# Redesigning an antibody against a DUF6916 protein

The target is a DUF6916 domain-containing protein from Actinomycetota.

Target sequence: MTLDLATAAAADFTPHLETPFTASMPAGDDFRLTLVDVCRGAGGPTREQFTLTFAGGPNPPVRQRILRLDHESLGGLDLFLVPIGPGVDGRQRYEAVFA

Starting antibody Fv, with heavy chain (HC) and light chain (LC) each numbered sequentially: VH: EVQLVQSGAEVKKPGASVKVSCKASGYTFTDYWMYWVRQAPGQGLEWIGEIFPGTGTTNFNEKFKSRATLTVDTSTSTAYLELSSLRSEDTAVYYCARAGREYYWGQGTLVTVSS VL: DIQMTQSPSSLSASVGDRVTITCKASQNIAIALAWFQQKPGKAPKGLIYSANVLLSGVPSRFSGSGSGTDFTLTISSLQPEDFATYYCQQLFVLPETFGQGTKVEIK

Modelled complex:
């Protein structure tokens, strides 16, 4: 069954921590992102709020945009990713907020 | 805490150049895009361009590309905007801003171009 | 370039009023839309990113909505410190562009 992002919850992603996603660019090379954090929020007016953090990608970082991420278990996902600077390991971080 | 401190106000004549500095602290300077934006008196905001200090990569609004130069000095964590061939319509407050989820803005530098 | 059109250009309101400001993009920008506040003589201050996510320290009376081309900033109960000029900004493609601003004045 394909994951529906409109109803997705943090629990759909936590089993996939530290697994790779392939990010596709309309122009330029694809790149790898690793899911490194799933952080639950307080919840929003219409859904559970949570944040996914990915690590990897090029330098300079890709500008905030919708990226197609392909994952072996979750399939294809169109996520709006925002670069938030590198983490302690020096890899760029990207944030997807579900609210 | 992230801080961007800009150089002081400038008064220039038409045809001159101006160089505005923006000293960053509280974060790793080479890891974030630095934007330059201006605001003419009583007007909205206009994006000039950006530089990534870690690689020196730049992108410009085409309106400014022939006259604007963006540079950095990573040893002092300082970004610079140089705008040449100044005109009266270049009179504005010039801002640097560190990009990210949240933008952190400098205090602004008023550049006045008058004969 | 993507043009951002704000409405209204200005408005007068009283403390406690609900204020709604709109921003329209000339093309689809997904949710790559930020809102910020600027008081006279001050640098801009961020409020909302990704169309509807409040930045840390921003009061909950501020909210954002929309995607694609039509976006809204709402202040549910206007406070004295909210009298300012508000701007939207698209961050989807270069050059980044801004709405012309909406000045919120005390009635």
């Amino acid at each position: 069954m394909t994951l529906d992002l409109a109803t997705a919850a943090a629990a759909d992603f936590t089993p996939h921590l530290e697994t790779p996603f392939t990010a596709s660019m309309p122009a330029g090379d694809d790149f790898r992102l690793t899911l490194v954090d799933v952080c639950r929020g307080a919840g929003g007016p219409t859904r559970e709020q949570f944040t996914l953090t990915f690590a990897g990608g090029p330098n300079p970082p890709v500008r905030q945009r919708i990226l197609r991420l392909d994952h072996e278990s979750l399939g294809g996902l169109d996520l709006f990713l925002v670069p938030i600077g590198p983490g302690v390991d020096g890899r760029q971080r990207y944030e997807a907020v579900f609210a | 805490e992230v801080q961007l401190v800009q150089s002081g106000a400038e008064v220039k004549k038409p045809g001159a150049s101006v160089k505005v500095s923006c000293k960053a602290s509280g974060y790793t300077f080479t890891d974030y895009w630095m934007y330059w934006v201006r605001q003419a008196p009583g007007q909205g905001l206009e994006w000039i361009g950006e530089i990534f200090p870690g690689t020196g990569t730049t992108n410009f609004n085409e309106k400014f590309k022939s006259r604007a130069t963006l540079t950095v000095d990573t040893s002092t964590s300082t970004a610079y905007l140089e705008l040449s061939s100044l005109r009266s319509e270049d009179t504005a407050v010039y801002y640097c801003a560190r990009a990210g989820r949240e933008y952190y803005w400098g205090q602004g530098t008023l550049v006045t171009v008058s004969s | 370039d993507i043009q951002m059109t704000q409405s209204p250009s200005s408005l007068s309101a009283s403390v406690g009023d609900r204020v709604t400001i709109t921003c329209k993009a000339s093309q689809n920008i997904a949710i790559a839309l930020a809102w910020f506040q600027q008081k006279p003589g001050k640098a801009p201050k961020g409020l909302i990113y990704s169309a509807n996510v409040l930045l840390s320290g921003v009061p909950s009376r501020f909210s954002g909505s929309g995607s694609g081309t039509d976006f809204t900033l709402t202040i549910s109960s206007l406070q004295p410190e909210d009298f300012a000029t508000y701007y939207c900004q698209q961050l989807f493609v270069l050059p980044e562009t801004f709405g012309q601003g909406t000045k919120v004045e005390i009635k």

All structures here are computed, so every effect on binding is a prediction rather than a measurement.

## Round 1: HC Thr55Leu and LC Leu94Glu

Predicted binding is reduced. In CDR-H2, HC Leu55 keeps threonine's contact with target Pro60 and also reaches target Asn59. In CDR-L3, LC Glu94 rests against target Arg63 as leucine did, adding salt bridges to it and target Arg65. These apparent gains do not explain the decline, and the starting design remains the running best.

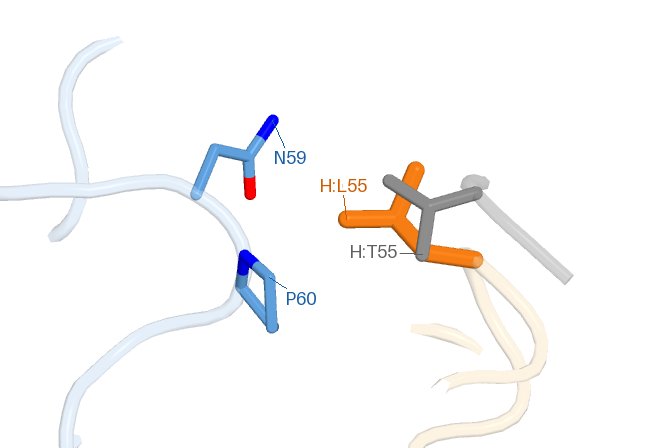
HC Thr55Leu beside target Asn59 and Pro60, with the old side chain gray, the new one orange and target residues blue. Throughout, dashed lines are the polar contacts of just the one model drawn; the text goes by what most predictions agree on, which may be fewer bonds.

## Round 2: HC Trp33Arg and LC Leu94Phe

This pair sharply reduces predicted binding and is dropped. Originally, HC Trp33 in CDR-H1 lies against target Pro60, and LC Leu94 against target Arg63. The variant cannot be placed reliably, so its contacts are unknown. Arginine may bring unwelcome positive charge near target Arg63, or phenylalanine may be too bulky.

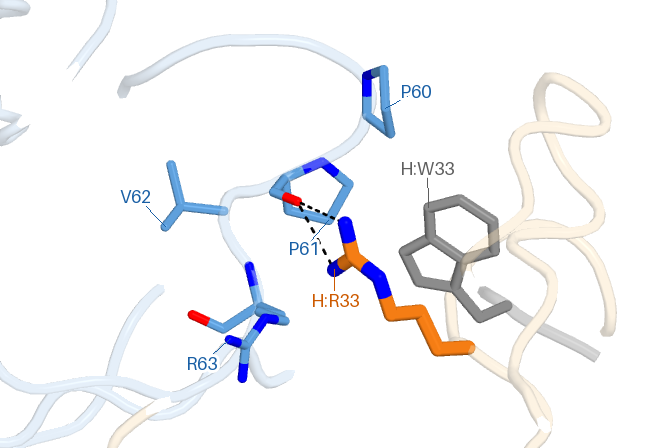
HC Trp33Arg with target Pro60, Pro61, Val62 and Arg63.

## Round 3: HC Arg101Tyr and LC Ile31Val

Predicted binding is greatly reduced, and neither substitution is kept. HC Arg101 in CDR-H3 had touched target Ile84 and formed a salt bridge with target Glu95, while LC Ile31 in CDR-L1 met target Phe80. No dependable complex emerges. Valine removes only a methyl group, whereas tyrosine removes a charge, making the arginine the likelier loss.

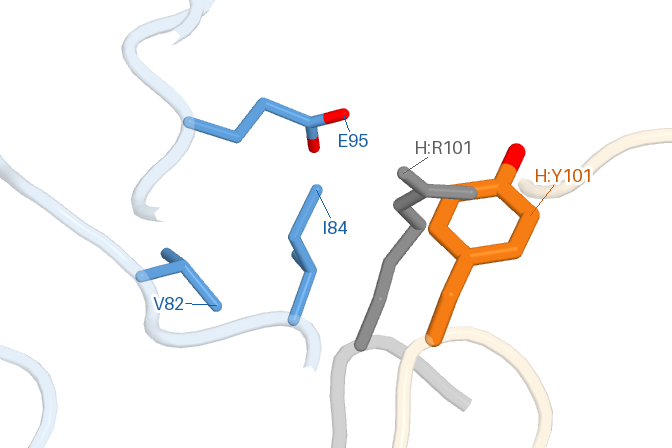
HC Arg101Tyr, overlaid on the earlier design's pose, with target Val82, Ile84 and Glu95.

## Round 4: HC Phe52Leu and LC Val53Ile

Here predicted binding is heavily reduced, so the running best stands. HC Phe52 in CDR-H2 had covered target Asn59, Pro60 and Pro61, and LC Val53 in CDR-L2 had touched target Val97. The variant's position on the target is uncertain. Flat aromatic rings often stack well on proline, and leucine may be a poor replacement, though the larger isoleucine could also contribute.

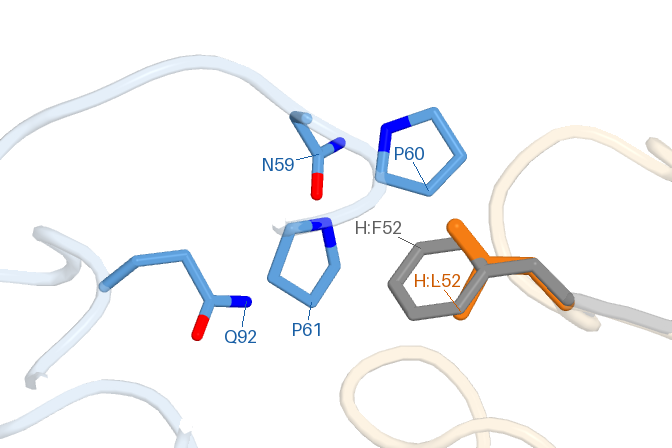
HC Phe52Leu, overlaid on the earlier design's pose, with target Asn59, Pro60, Pro61 and Gln92.

## Round 5: HC Phe52His and LC Ile31Thr

Predicted binding is reduced by a wide margin, and the pair is discarded. Both substitutions put a smaller, more polar side chain against a nonpolar surface: histidine by target Pro60 and Pro61, threonine by target Phe80. Weaker hydrophobic packing is plausible, but there is no trustworthy model to confirm it.

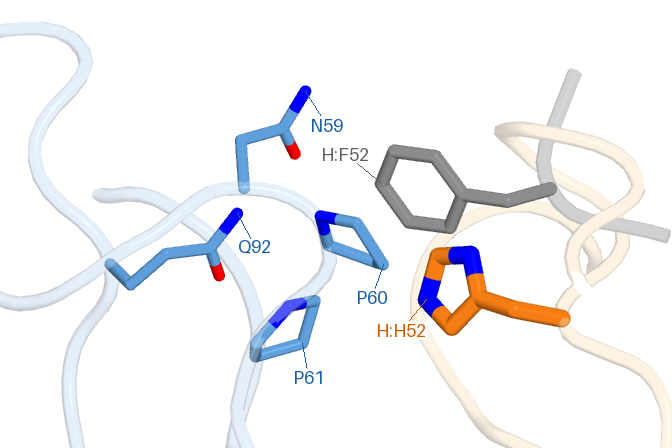
HC Phe52His with target Asn59, Pro60, Pro61 and Gln92.

## Round 6: HC Phe52Tyr

Predicted binding is improved, and this variant becomes the running best. Tyrosine keeps the ring against target Pro60 and Pro61, although it leaves target Asn59. It also adds a hydroxyl, which may help by reaching target Gln92, a hydrogen bond seen in later models.

The rest of the interface shifts too. LC Ala32 now meets target Ile66, and LC Tyr49 and LC Leu91 meet target Phe80. HC Tyr32 loses contact with target Gly85, as does LC Leu91 with target Gln64.

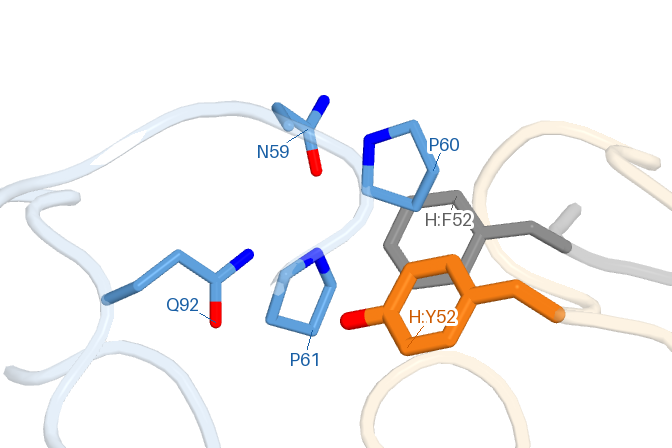
HC Phe52Tyr with target Asn59, Pro60, Pro61 and Gln92.

## Round 7: HC Tyr52His and HC Tyr103Val

With these substitutions, predicted binding is strongly reduced, so both tyrosines stay. HC Tyr52 had covered target Pro60 and Pro61, while HC Tyr103 in CDR-H3 hydrogen-bonded to target Gln64, which valine's side chain cannot do. The new complex is too uncertain to interpret. Histidine at HC 52 has again accompanied a steep decline, suggesting that it suits the prolines poorly.

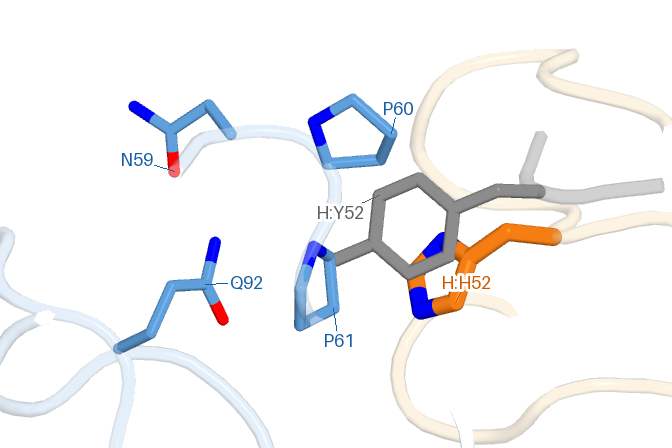
HC Tyr52His with target Asn59, Pro60, Pro61 and Gln92.

## Round 8: LC Phe92Asp and LC Leu94Ile

These CDR-L3 substitutions improve predicted binding, and both join the running best. LC Asp92 retains phenylalanine's contact with target Ile66 and adds a hydrogen bond to its backbone. LC Ile94 sits against target Arg63 much as leucine did.

Farther away, HC Tyr32 and LC Asn52 gain hydrogen bonds to the backbones of target Ile84 and Ala99, respectively, while HC Trp33 loses target Pro60. Satisfying exposed backbone groups may be the benefit, but neither substitution can be credited alone.

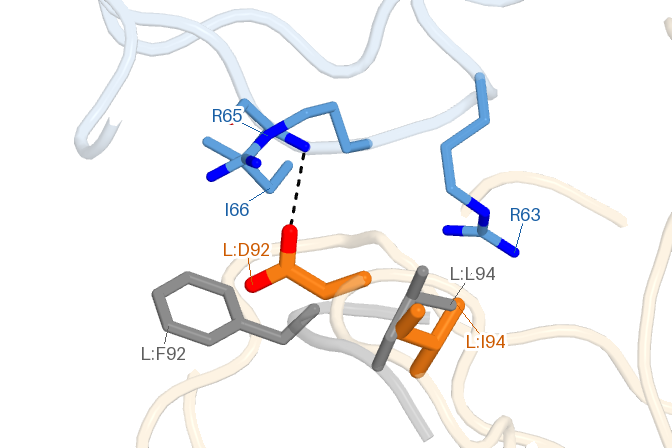
LC Phe92Asp and LC Leu94Ile with target Arg63, Arg65 and Ile66.

## Round 9: HC Asn59Tyr

Predicted binding is essentially unchanged. HC Asn59 in CDR-H2 only grazes target Arg63, and the larger tyrosine makes fuller contact. Aromatic rings can pair well with arginine, but this one is already well surrounded and may have little more to offer. The asparagine stays.

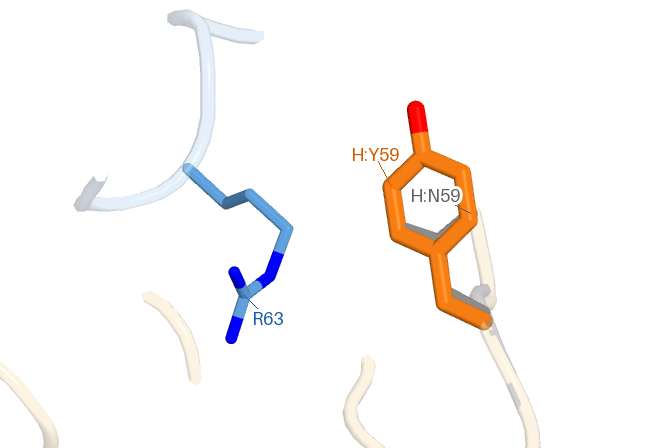
HC Asn59Tyr beside target Arg63.

## Round 10: HC Tyr52Trp and HC Thr57Leu

The pair reduces predicted binding and is left behind. HC Trp52 still covers target Pro60 and Pro61 but lacks tyrosine's hydrogen bond to target Gln92. HC Leu57 touches target Pro60, as threonine did. Meanwhile, HC Thr55 loses that proline and HC Asp31 loses target Gly85. The missing bond, or crowding from the larger side chains, could be responsible.

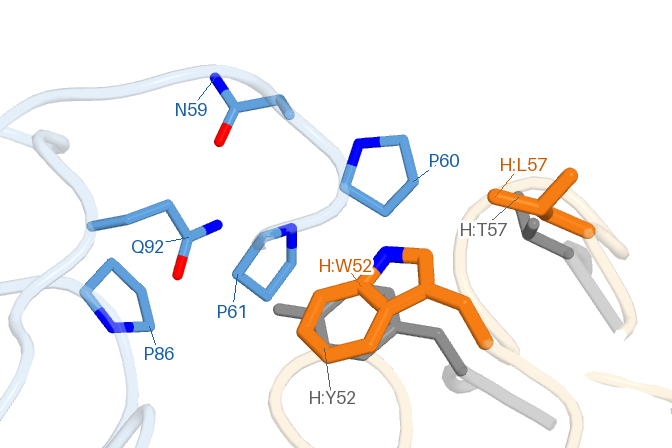
HC Tyr52Trp and HC Thr57Leu with target Asn59, Pro60, Pro61, Pro86 and Gln92.

## Round 11: HC Thr55Leu and LC Ala32Leu

Predicted binding is severely reduced, leaving the running best as it was. HC Thr55 had touched target Asn59 and Pro60, while LC Ala32 in CDR-L1 fitted against target Ile66 and Phe80. No convincing arrangement is found for the variant. HC Leu55 still allowed a modeled complex in round 1, so suspicion falls more on LC Leu32, which may overfill alanine's space.

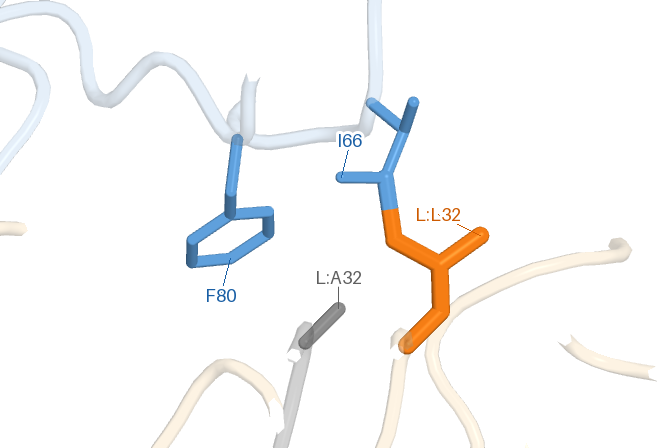
LC Ala32Leu with target Ile66 and Phe80.

## Round 12: HC Glu102Asp and LC Ile31Val

This time predicted binding is about the same, and neither substitution is adopted. Neither acid at HC 102 in CDR-H3 contacts the target consistently. LC Val31 only brushes target Phe80, which isoleucine reached properly. Tolerance of valine here strengthens the inference that HC Arg101Tyr drove the decline in round 3.

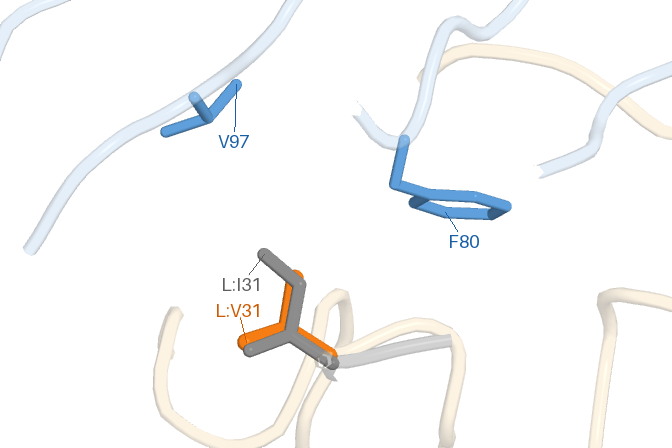
LC Ile31Val with target Phe80 and Val97.

## Round 13: LC Ser50Lys and LC Asp92Gln

Predicted binding is effectively unchanged, so the running best holds. In CDR-L2, LC Ser50 hardly reached target Phe80 and Val97, whereas lysine lies along the former and hydrogen-bonds to the latter's backbone. LC Gln92 preserves aspartate's bond to the target Ile66 backbone and adds contact with target Arg65, suggesting that a negative charge is optional there.

Losses elsewhere may offset these gains: HC Asp31 leaves target Pro86, while HC Tyr32 and HC Tyr35 lose their hydrogen bonds to target Ile84 and Gln64, respectively.

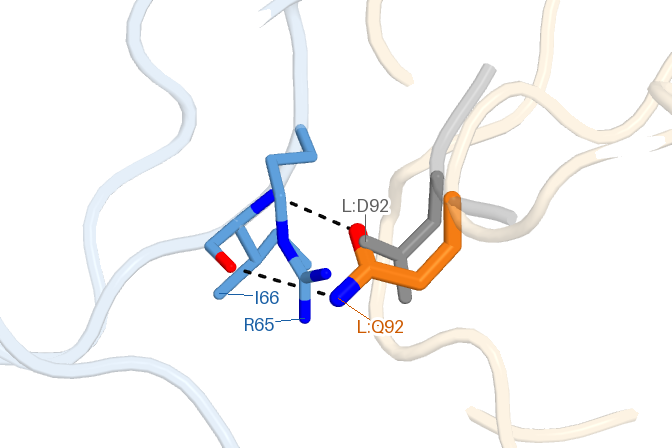
LC Asp92Gln with target Arg65 and Ile66.

## Round 14: HC Tyr35Leu and LC Glu96Trp

Together these reduce predicted binding dramatically, and both are dropped. HC Tyr35 in CDR-H1 had hydrogen-bonded to target Arg63 and Gln64, but leucine scarcely reaches the arginine. LC Glu96 in CDR-L3 had formed a salt bridge with target Arg63 and a hydrogen bond with target Gln64, while tryptophan merely rests against the arginine.

HC Tyr103 picks up a hydrogen bond to target Arg63, apparently too little to compensate. This part of the target seems to need polar partners.

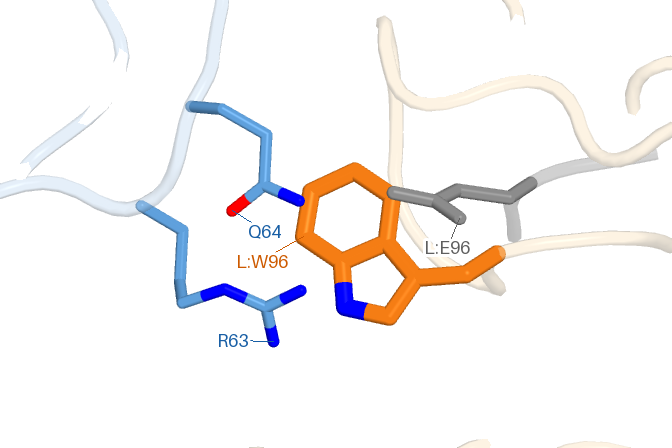
LC Glu96Trp with target Arg63 and Gln64.

## Round 15: HC Tyr32His and LC Ala30Lys

Predicted binding is improved, making this the new running best. In CDR-H1, HC His32 gives up tyrosine's hydrogen bond to the target Ile84 backbone and only skims target Ile84 and Gly85. In CDR-L1, LC Lys30 keeps alanine's contact with target Ile66 and adds a salt bridge to target Asp78.

Lysine suits this spot because its hydrocarbon stem can lie on isoleucine while its charged tip reaches the acid. That is the likelier source of the gain, although the substitutions are not tested separately.

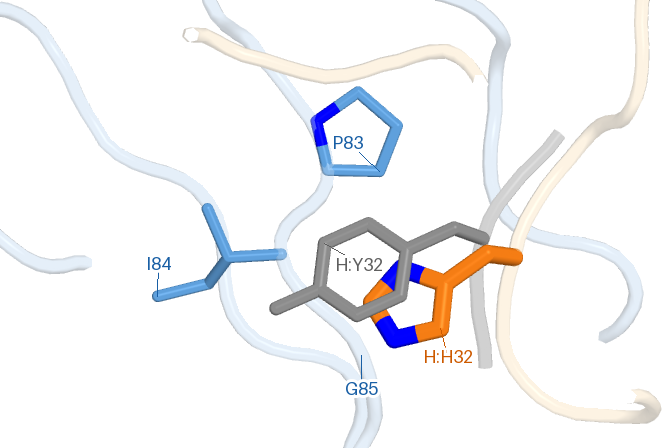
HC Tyr32His with target Pro83, Ile84 and Gly85.

## Round 16: HC Glu50Ser and HC Arg101Glu

Predicted binding is drastically reduced, and the original charges stay. HC Glu50 in CDR-H2 had formed a salt bridge with target Arg63, and HC Arg101 with target Glu95. The variant has no reliable placement, but serine cannot replace the first bridge, and glutamate at HC 101 would face a like charge. Either could explain the result.

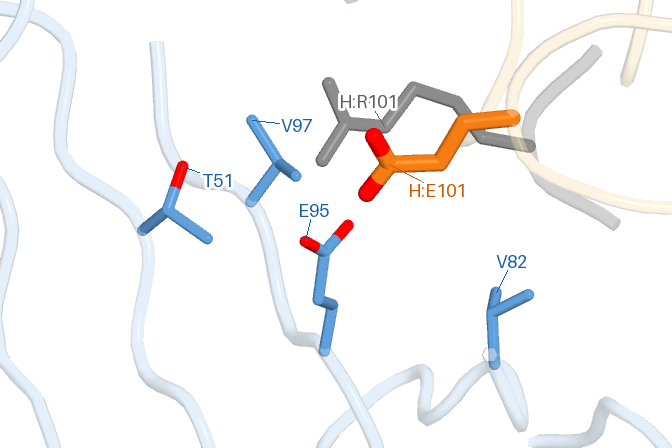
HC Arg101Glu, overlaid on the earlier design's pose, with target Thr51, Val82, Glu95 and Val97.

## Round 17: HC Tyr35Lys

Predicted binding is roughly unchanged, and lysine is not adopted. Tyrosine's hydrogen bonds to target Arg63 and Gln64 disappear, a positive charge lands near that arginine, and LC Glu96 loses its bond to target Gln64. The contacts do not explain this tolerance, though nearby antibody glutamates might offset the charge. Since tyrosine appears replaceable, LC Glu96Trp becomes the stronger suspect in round 14.

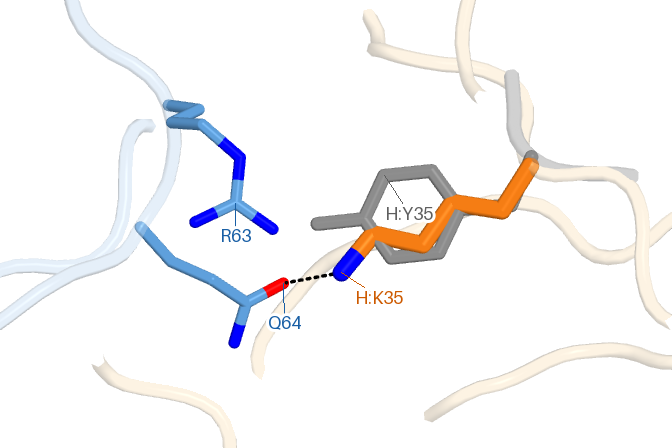
HC Tyr35Lys with target Arg63 and Gln64.

## Round 18: HC Asp31Tyr and HC Trp33Phe

These CDR-H1 substitutions leave predicted binding about the same and are not kept. HC Asp31 touched only target Pro86, while tyrosine spreads over target Ile84, Gly85 and Pro86, with a backbone-to-backbone hydrogen bond to the glycine. HC Phe33 retains target Arg63 and gains target Pro83, but loses tryptophan's contact with target Pro60 and hydrogen bond to the target Pro61 backbone. Gains and losses may simply cancel.

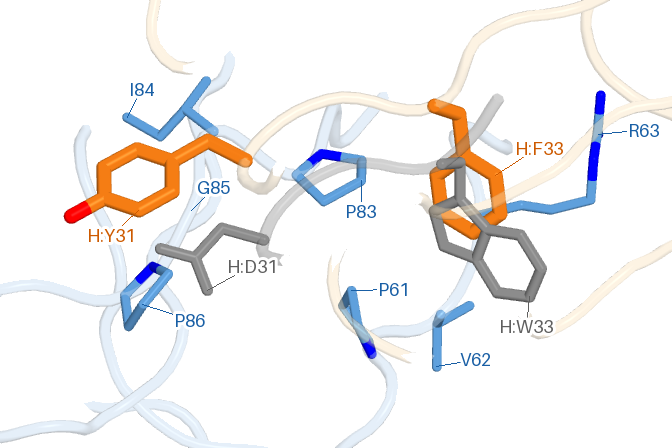
HC Asp31Tyr and HC Trp33Phe with target Pro61, Val62, Arg63, Pro83, Ile84, Gly85 and Pro86.

## The resulting design

The overall best is the round 15 design, carrying HC Tyr32His, HC Phe52Tyr, LC Ala30Lys, LC Phe92Asp and LC Leu94Ile. Its predicted binding is greatly improved over the start, and its interface is modeled with confidence.

Final sequence: VH: EVQLVQSGAEVKKPGASVKVSCKASGYTFTDHWMYWVRQAPGQGLEWIGEIYPGTGTTNFNEKFKSRATLTVDTSTSTAYLELSSLRSEDTAVYYCARAGREYYWGQGTLVTVSS VL: DIQMTQSPSSLSASVGDRVTITCKASQNIKIALAWFQQKPGKAPKGLIYSANVLLSGVPSRFSGSGSGTDFTLTISSLQPEDFATYYCQQLDVIPETFGQGTKVEIK

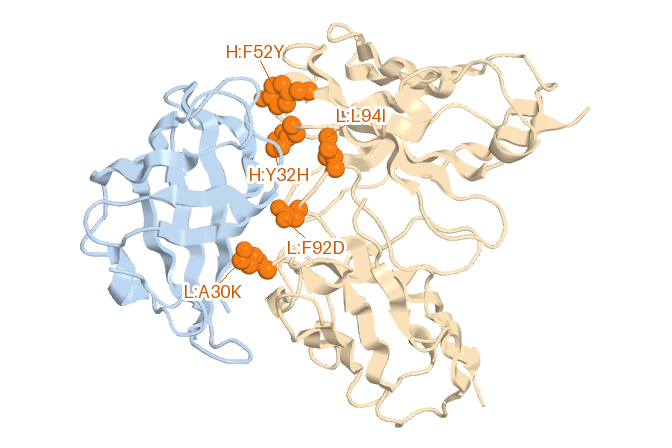
The whole final complex, with the target pale blue, the antibody pale orange and side chains that differ from the start as orange spheres.

## What this target wants from a binder

The predictions favor complementary charges: glutamates at HC 50 and LC 96 for target Arg63, arginine at HC 101 for target Glu95, and lysine at LC 30 for target Asp78. This evidence comes from paired substitutions, and an extra acid at LC 94 brings no evident benefit.

Over target Pro60 and Pro61, they favor tyrosine at HC 52, the only gain traced to a single substitution, with an aromatic neighbor at HC 33 and threonines at HC 55 and HC 57. Around target Ile66 and Phe80, they favor alanine at LC 32, isoleucine or valine at LC 31, and aspartate or glutamine at LC 92 to bond with the backbone. Isoleucine at LC 94 is the preferred nonpolar neighbor for target Arg63.

The changes to avoid, on these predictions, are removing the established charge pairs, putting histidine or leucine at HC 52, and enlarging LC Ala32. Extra contact alone, as at HC 31, HC 59 or LC 50, does not reliably improve predicted binding.